# Nanobody variants against a Sphingomonas EthD family reductase

The target is an EthD family reductase from Sphingomonas.

Target sequence: MYILTITFANSTGATFDFDYFRNDHLPKIGRAFGPYGLGYASVLRGEEGVDGKAPPYFATVILSFREESGARDALASGDGQALLDDMAAFTNTKPVLQFNTPVA

Starting nanobody: QVQLQESGGGLVQPGGSLRLSCAASGSLSGLIGMGWYRQDPGKGRELVALIRTDGDINYAGSVKGRFTISRDNAKNTVYLEMSSLKPEDTAVYYCNAKLSISRGRLTNFWGQGTQVTVSS

Folding the sequences together gives this model.
């Protein structure tokens, strides 16, 4: 199992359009990455920090792929690159993308 | 309470040009950006161009160099100058306005859409 995480920081001047993200962007992820062995997705909306202040992250996306090659090929594909370009439609920030393996 | 009035769509031959316009009215407090999205049959809506009130501009890769977005701040109107049009640009084009409702979070308003058809 190989996991791609995508986080969207809530920094000064940052904006995030959750309606487009949920209704228009997320379905594109399923269509683009499904052929590459995407098995499970978890999408989290940042509500607040545990200190009661604005959330440090607008959203966190966790994508579980069956194999490392699937995750890498999906992101490198034409459809995967189009998803990165589509991020300008809902945020003015650059998300942090990271490959991960489960510890447990 | 935001109303978006689109105009300028139509039928054009490949290589041709069109200018879309969108005037925003109503309660524009918190406006952070306006732009254009388009929708192909069988695909979701995609960004074409977005201009933010801070001057930041984003284009879809497929239109960069061919399309230009601009804003008339006095009229709260955005324009999309489309040149070197291709059959692949055929779509319904929607005007969009993004307003802040809390720090960093946005809501969207959409126009009714205008058809652009590129066909010989």
């Amino acid at each position: 199992m190989y996991i791609l995480t995508i986080t969207f920081a809530n920094s000064t001047g940052a904006t995030f359009d959750f309606d487009y993200f949920r209704n228009d962007h997320l379905p594109k992820i399923g269509r683009a990455f499904g052929p590459y062995g995407l098995g499970y997705a978890s999408v989290l909306r940042g509500e607040e920090g545990v200190d009661g202040k604005a959330p440090p992250y607008f959203a966190t996306v966790i994508l579980s792929f069956r194999e490392e090659s699937g995750a890498r090929d999906a992101l490198a594909s034409g459809d995967g690159q189009a998803l990165l370009d589509d991020m300008a439609a809902f945020t003015n920030t650059k998300p942090v993308l990271q490959f991960n393996t489960p510890v447990a | 309470q935001v109303q978006l009035q689109e105009s300028g769509g139509g039928l054009v031959q490949p290589g041709g040009s069109l200018r879309l316009s969108c005037a925003a009215s109503g309660s524009l407090s918190g406006l952070i950006g306006m732009g254009w999205y388009r929708q192909d049959p069988g695909k979701g809506r995609e960004l074409v161009a977005l201009i933010r009130t801070d001057g930041d501009i984003n284009y879809a890769g497929s239109v960069k160099g061919r399309f230009t977005i601009s804003r008339d701040n006095a009229k709260n109107t955005v324009y999309l100058e489309m040149s070197s049009l291709k059959p692949e640009d055929t779509a319904v084009y929607y005007c969009n306005a993004k307003l802040s409702i809390s720090r960093g979070r946005l809501t969207n308003f959409w126009g009714q859409g205008t058809q652009v058809t590129v066909s010989s």

All structures here are computed, and every statement about binding is a prediction drawn from the modeled interface, not a measurement.

## 1. Asp54Ser

Asp54Ser, in the nanobody's CDR2 (numbered sequentially along the chain), scores below the starting design, which is the initial template. Asp54 has no steady contact with the target, yet with serine the complex cannot be modeled confidently. The contacts do not explain this, and aspartate stays.

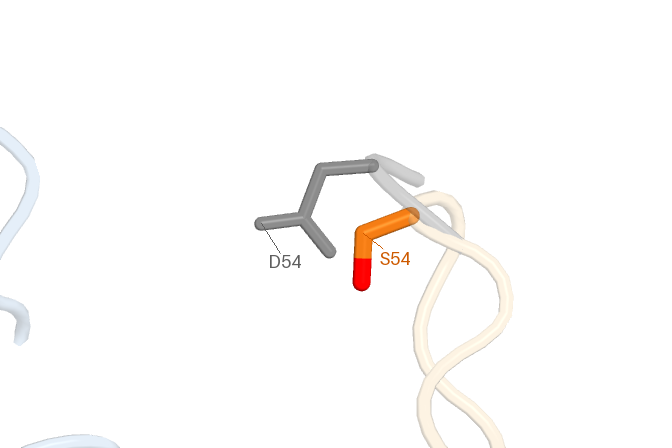
Asp54Ser has no target residue near enough to draw; in the close-ups, the old side chain is gray, the new one orange and target residues blue. Throughout, dashed lines are the polar contacts of just the one model drawn; the discussion ignores those that don't recur across predictions.

## 2. Asn108Pro

With Asn108Pro in CDR3, predicted binding is reduced. The template's asparagine hydrogen-bonds to target Asp17, while the variant has no reliable placement. Proline cannot donate that bond, and it also restricts the backbone, so either change could be responsible. The edit is dropped.

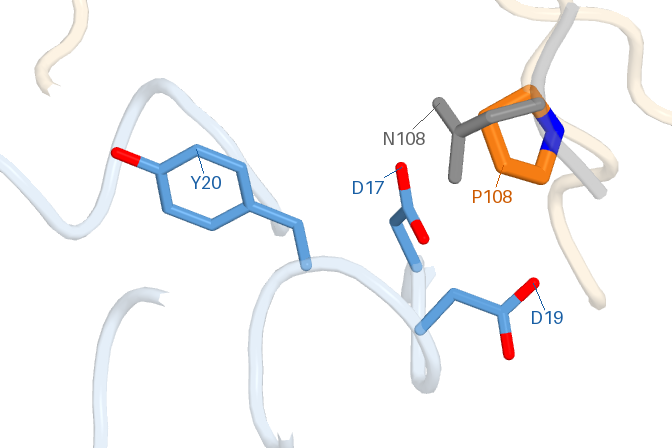
Asn108Pro is shown with target Asp17, Asp19 and Tyr20.

## 3. Asn58Met

Predicted affinity falls with Asn58Met. In the template, this CDR2 asparagine rests against Ala88 in a target helix. Methionine is longer and less polar and may fit that spot poorly, but its pose is too uncertain to tell. Asn58 is retained.

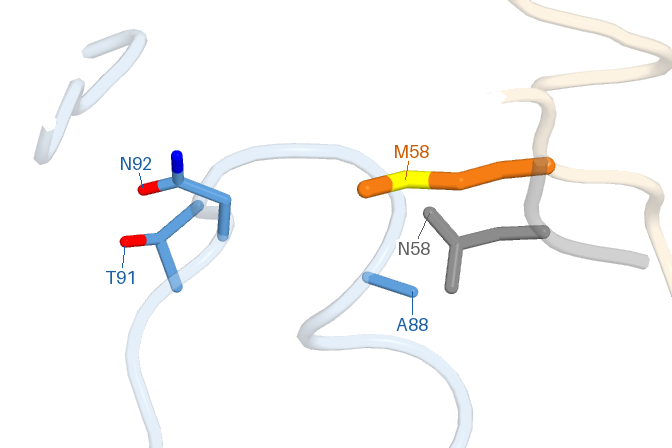
Asn58Met appears beside target Ala88, Thr91 and Asn92.

## 4. Gly104Asn

Gly104Asn scores below the template and is discarded. Gly104, in CDR3, forms a main-chain hydrogen bond with the backbone of target Phe16, and with asparagine no dependable pose emerges. Such a bond requires the chains to approach closely, so a side chain may crowd the site or disfavor a backbone shape that glycine adopts easily.

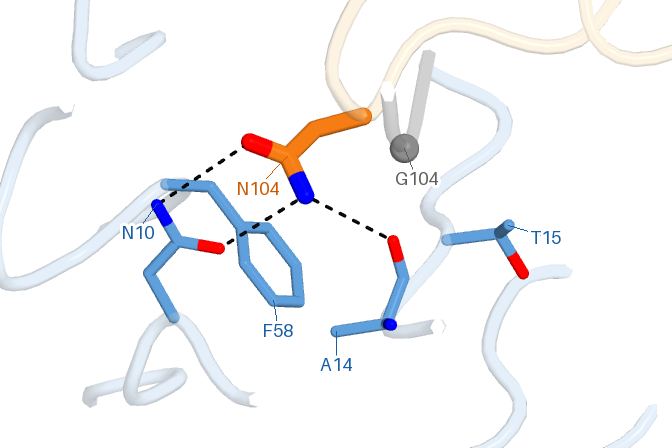
Gly104Asn is drawn with target Asn10, Ala14, Thr15 and Phe58.

## 5. Arg105Lys

Arg105Lys in CDR3 reduces predicted binding. The nanobody's Arg105 sits near the target's Arg45, an unfavorable pairing of positive charges. Lysine keeps the charge, so it presumably offers no relief, although that alone does not explain why the variant cannot be placed with confidence. The template is unchanged.

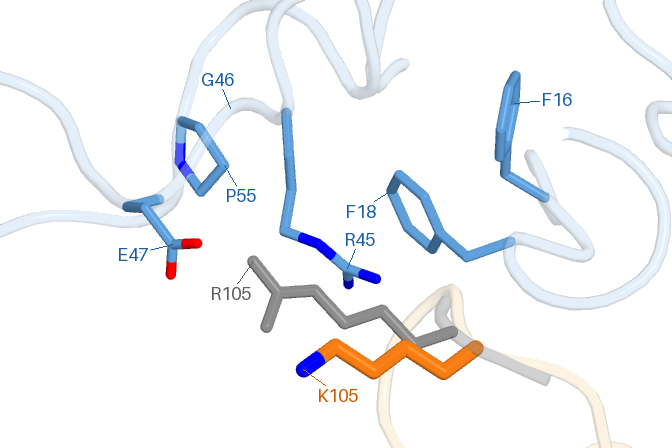
Arg105Lys is shown with target Phe16, Phe18, Arg45, Gly46, Glu47 and Pro55.

## 6. Arg52Ile

For Arg52Ile, predicted affinity falls. The CDR2 arginine lies against Asn92 in a target loop, whereas the isoleucine variant gives no trustworthy complex. A short, branched hydrocarbon may lack the reach and polarity that this neighborhood suits. Arginine stays.

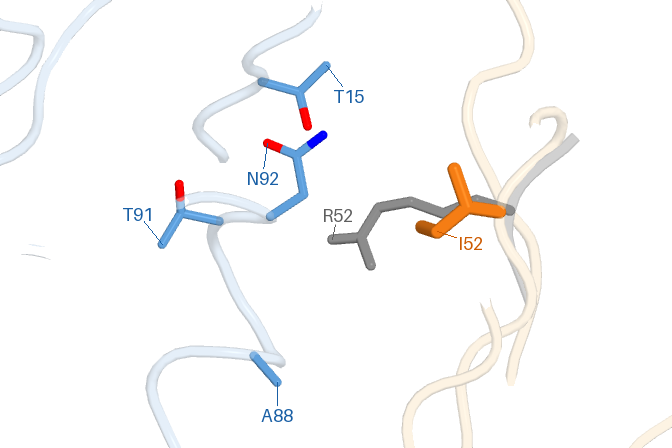
Arg52Ile, laid onto the earlier design's pose, is shown with target Thr15, Ala88, Thr91 and Asn92.

## 7. Gly104Asp

Gly104Asp scores below the template. Glycine's backbone bond to target Phe16 again gives way to an uncertain pose. Neutral asparagine and charged aspartate both fare poorly, which suggests that the added bulk or lost flexibility matters more than charge. The edit is not kept.

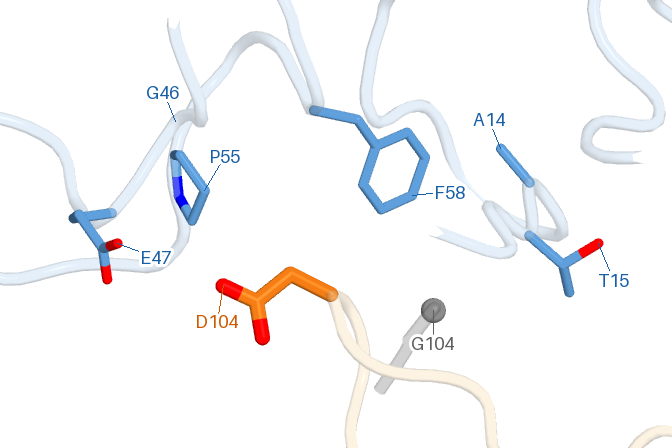
Gly104Asp, superimposed on the earlier design's pose, appears with target Ala14, Thr15, Gly46, Glu47, Pro55 and Phe58.

## 8. Arg105Phe

With Arg105Phe, predicted binding is improved, and this variant becomes the template. The like-charge pairing with target Arg45 disappears, and the new ring nestles against target Phe16, Phe18, Arg45 and Phe58. An aromatic ring can bury itself among phenylalanines and lie along an arginine without repulsion. Together with the lysine result, this suggests a patch that prefers a nonpolar ring to a positive charge.

Nearby, the nanobody's Arg103 gains a hydrogen bond from its backbone to target Asn10, another to the backbone of target Gly52, and contact with target Ala54. Some of the benefit may therefore come from better seating of the loop.

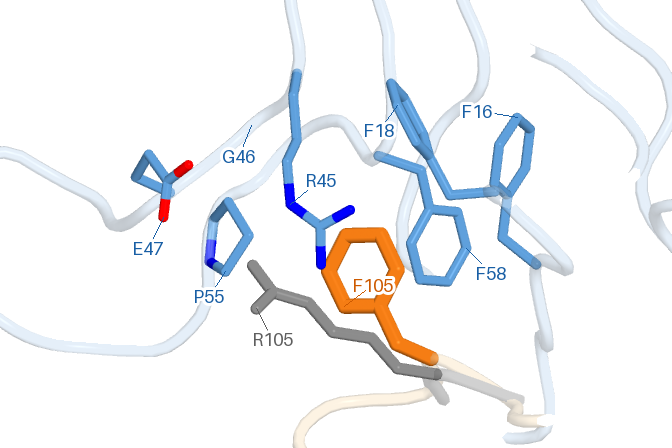
Arg105Phe is drawn with target Phe16, Phe18, Arg45, Gly46, Glu47, Pro55 and Phe58.

## 9. Asn108Ala

Predicted affinity rises sharply with Asn108Ala, which is carried forward alongside Phe105. The hydrogen bond to target Asp17 is lost, and alanine only grazes target Asp17 and Asp19. Elsewhere, the nanobody's framework Arg45 comes to rest against target Asp24, while its Arg52 leaves target Asn92.

Evidently the asparagine's bond is dispensable in this template. A smaller side chain may let the nanobody settle more favorably, though the contacts do not fully account for so large a gain. In hindsight, proline's problem is more likely its backbone constraint than the missing bond.

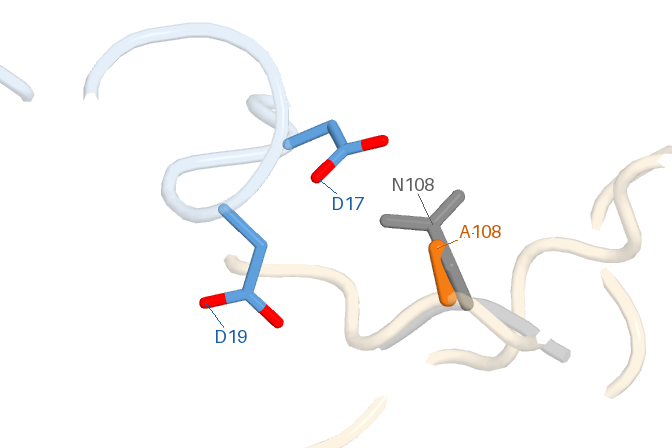
Asn108Ala is shown next to target Asp17 and Asp19.

## 10. Thr107Ser

Thr107Ser leaves predicted binding essentially unchanged. The CDR3 threonine just brushes target Asp19, and serine, a methyl group smaller, makes no lasting contact. The nanobody's Ala108 now leans on Asp19 and its Trp110 hydrogen-bonds to the same residue, but with no clear net benefit. The template keeps threonine.

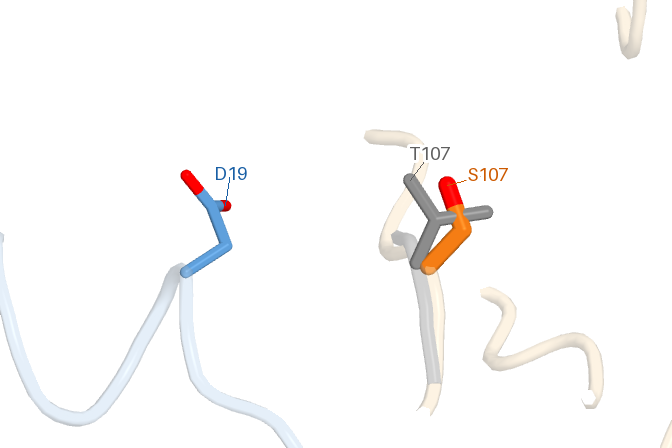
Thr107Ser appears with target Asp19.

## 11. Arg103Ile

Arg103Ile scores far below the template. At this stage the CDR3 arginine forms a salt bridge with target Glu48, lies along target Ala54 and Pro55, and hydrogen-bonds through its backbone to target Asn10. With isoleucine, the complex has no convincing arrangement.

Arginine offers both a long stem for packing and a charged tip for the glutamate. Isoleucine has neither the reach nor the charge, which plausibly costs the loop an anchor. Arg103 is retained.

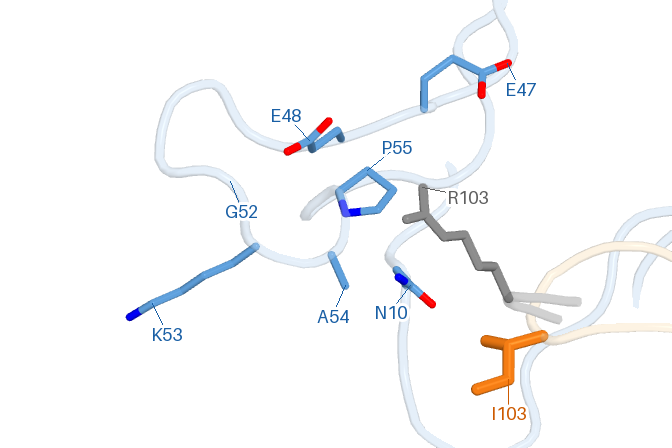
Arg103Ile is shown with target Asn10, Glu47, Glu48, Gly52, Lys53, Ala54 and Pro55.

## 12. Ser102Gly

Ser102Gly improves predicted binding and joins Phe105 and Ala108 in the template. Neither serine nor glycine at this CDR3 position touches the target consistently, so the contacts give no explanation. One possibility is that glycine's backbone freedom helps the loop present the residues from Arg103 to Leu106 with less strain.

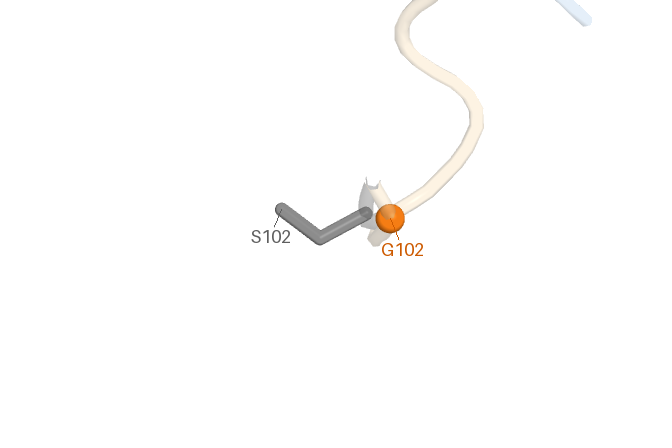
Ser102Gly is shown alone, with no target residue close enough to draw.

## 13. Thr107Ser

Thr107Ser, now on the template carrying Gly102, scores about level with it. Neither residue holds a steady contact with the target here. Similar outcomes in both backgrounds suggest that the threonine's methyl group contributes little, and the template stays as it is.

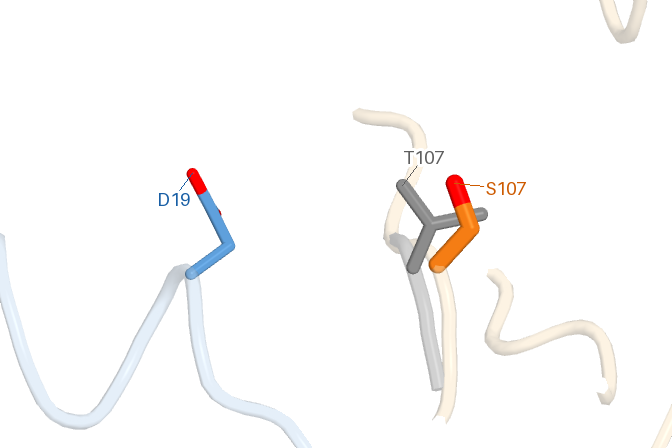
Thr107Ser on the Gly102 template is drawn with target Asp19.

## 14. Leu106Ile

Predicted affinity falls steeply with Leu106Ile in CDR3. The position's own contacts look the same: both residues lie against target Thr15, Phe16 and Asp17 and share a main-chain hydrogen bond with Phe16. The nanobody's Ile32 even gains contact with Thr15.

The losses are among the neighbors. The nanobody's Phe105 parts from target Phe16 and Arg45, and its Arg103 loses a hydrogen bond to the backbone of target Glu47. Isoleucine branches closer to the main chain than leucine does, which may shift the loop enough to unseat these residues. Leucine stays.

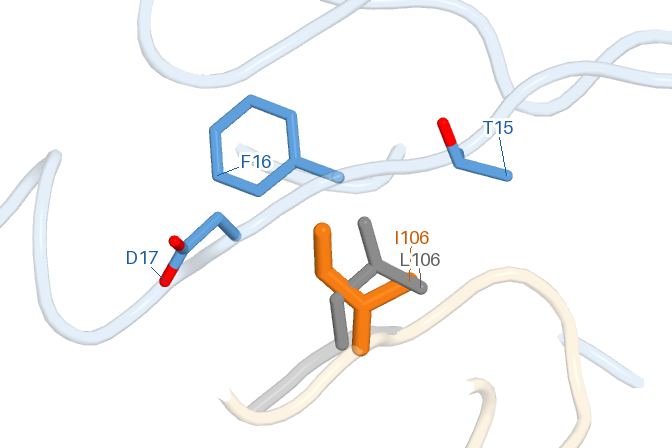
Leu106Ile is shown against target Thr15, Phe16 and Asp17.

## 15. Gly104Asp

Gly104Asp on the current template greatly reduces predicted binding. Glycine still bonds to the backbone of target Phe16, and the aspartate variant again cannot be positioned reliably. The edits adopted in the meantime have apparently not made this position more accommodating, so glycine is kept.

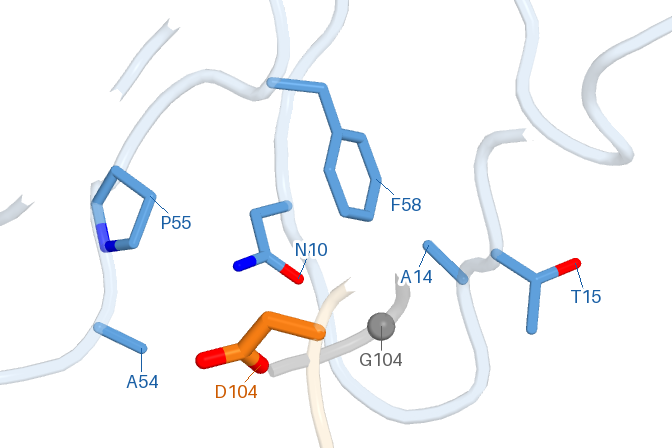
Gly104Asp, overlaid on the earlier design's pose, appears with target Asn10, Ala14, Thr15, Ala54, Pro55 and Phe58.

## 16. Leu106Phe

Leu106Phe scores far below the template and is set aside. Leucine fits along target Thr15, Phe16 and Asp17 while its backbone pairs with Phe16, but the phenylalanine variant finds no well-defined pose. The ring may be too bulky. Since isoleucine also does badly, the site appears to select for leucine's shape beyond simple hydrophobicity.

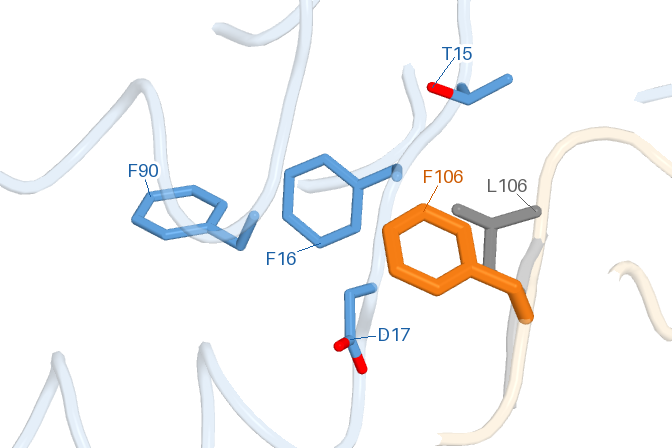
Leu106Phe is drawn with target Thr15, Phe16, Asp17 and Phe90.

## 17. Gly104Ser

With Gly104Ser, predicted affinity drops substantially, and the template is unchanged. In place of glycine's main-chain bond to target Phe16, there is once more only an uncertain complex. Even a small side chain is poorly tolerated, supporting the inference that this position needs glycine's minimal size or backbone freedom.

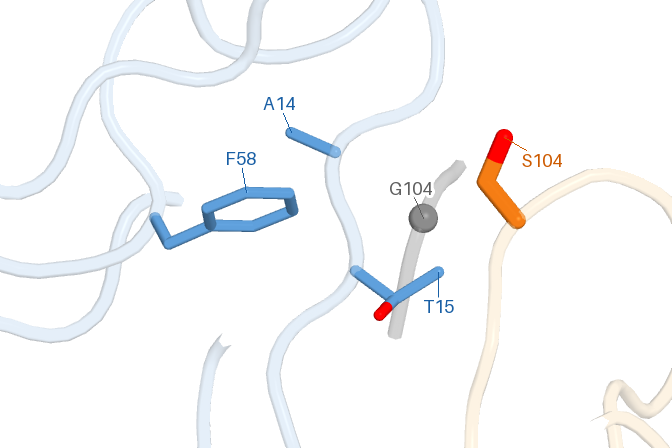
Gly104Ser, laid onto the earlier design's pose, is shown with target Ala14, Thr15 and Phe58.

## The resulting design and what the target favors

The best design is the variant from step 12, combining Arg105Phe, Asn108Ala and Ser102Gly. It scores far above the starting nanobody, although its predicted interface is only moderately confident.

Final sequence: QVQLQESGGGLVQPGGSLRLSCAASGSLSGLIGMGWYRQDPGKGRELVALIRTDGDINYAGSVKGRFTISRDNAKNTVYLEMSSLKPEDTAVYYCNAKLSIGRGFLTAFWGQGTQVTVSS

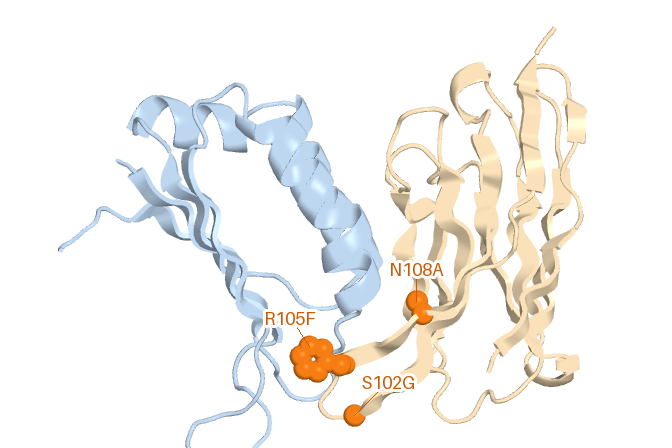
The whole final complex is shown with the target in pale blue, the nanobody in pale orange and the side chains that differ from the start as orange spheres.

The predictions favor a CDR3 that pairs its backbone with target Phe16, using glycine at nanobody position 104 and leucine at 106. Between them, position 105 is best served by an aromatic ring against target Phe16, Arg45 and Phe58. Position 103 suits a long, positive side chain that reaches target Glu48, with further contacts to target Asn10, Glu47 and Ala54. On the flanks, small residues are favored, glycine at 102 and alanine at 108, while 107 accepts threonine or serine.

Other modeled contacts are never tested by an edit. The nanobody's Lys98 forms a salt bridge with target Asp17, and its Arg45 forms one with target Asp24 while hydrogen-bonding through its backbone to target Tyr20 and Lys28. Framework Tyr37, Leu47 and Trp110 together cover target Tyr20, Ala88 and Ala89.

In CDR2, the predictions favor keeping Arg52, which ends up hydrogen-bonded to target Thr15, along with Asp54 and Asn58, though each is compared with only one alternative. In CDR3, they argue against a side chain at 104, a positive charge at 105, isoleucine at 103, proline at 108, and either isoleucine or phenylalanine in place of Leu106.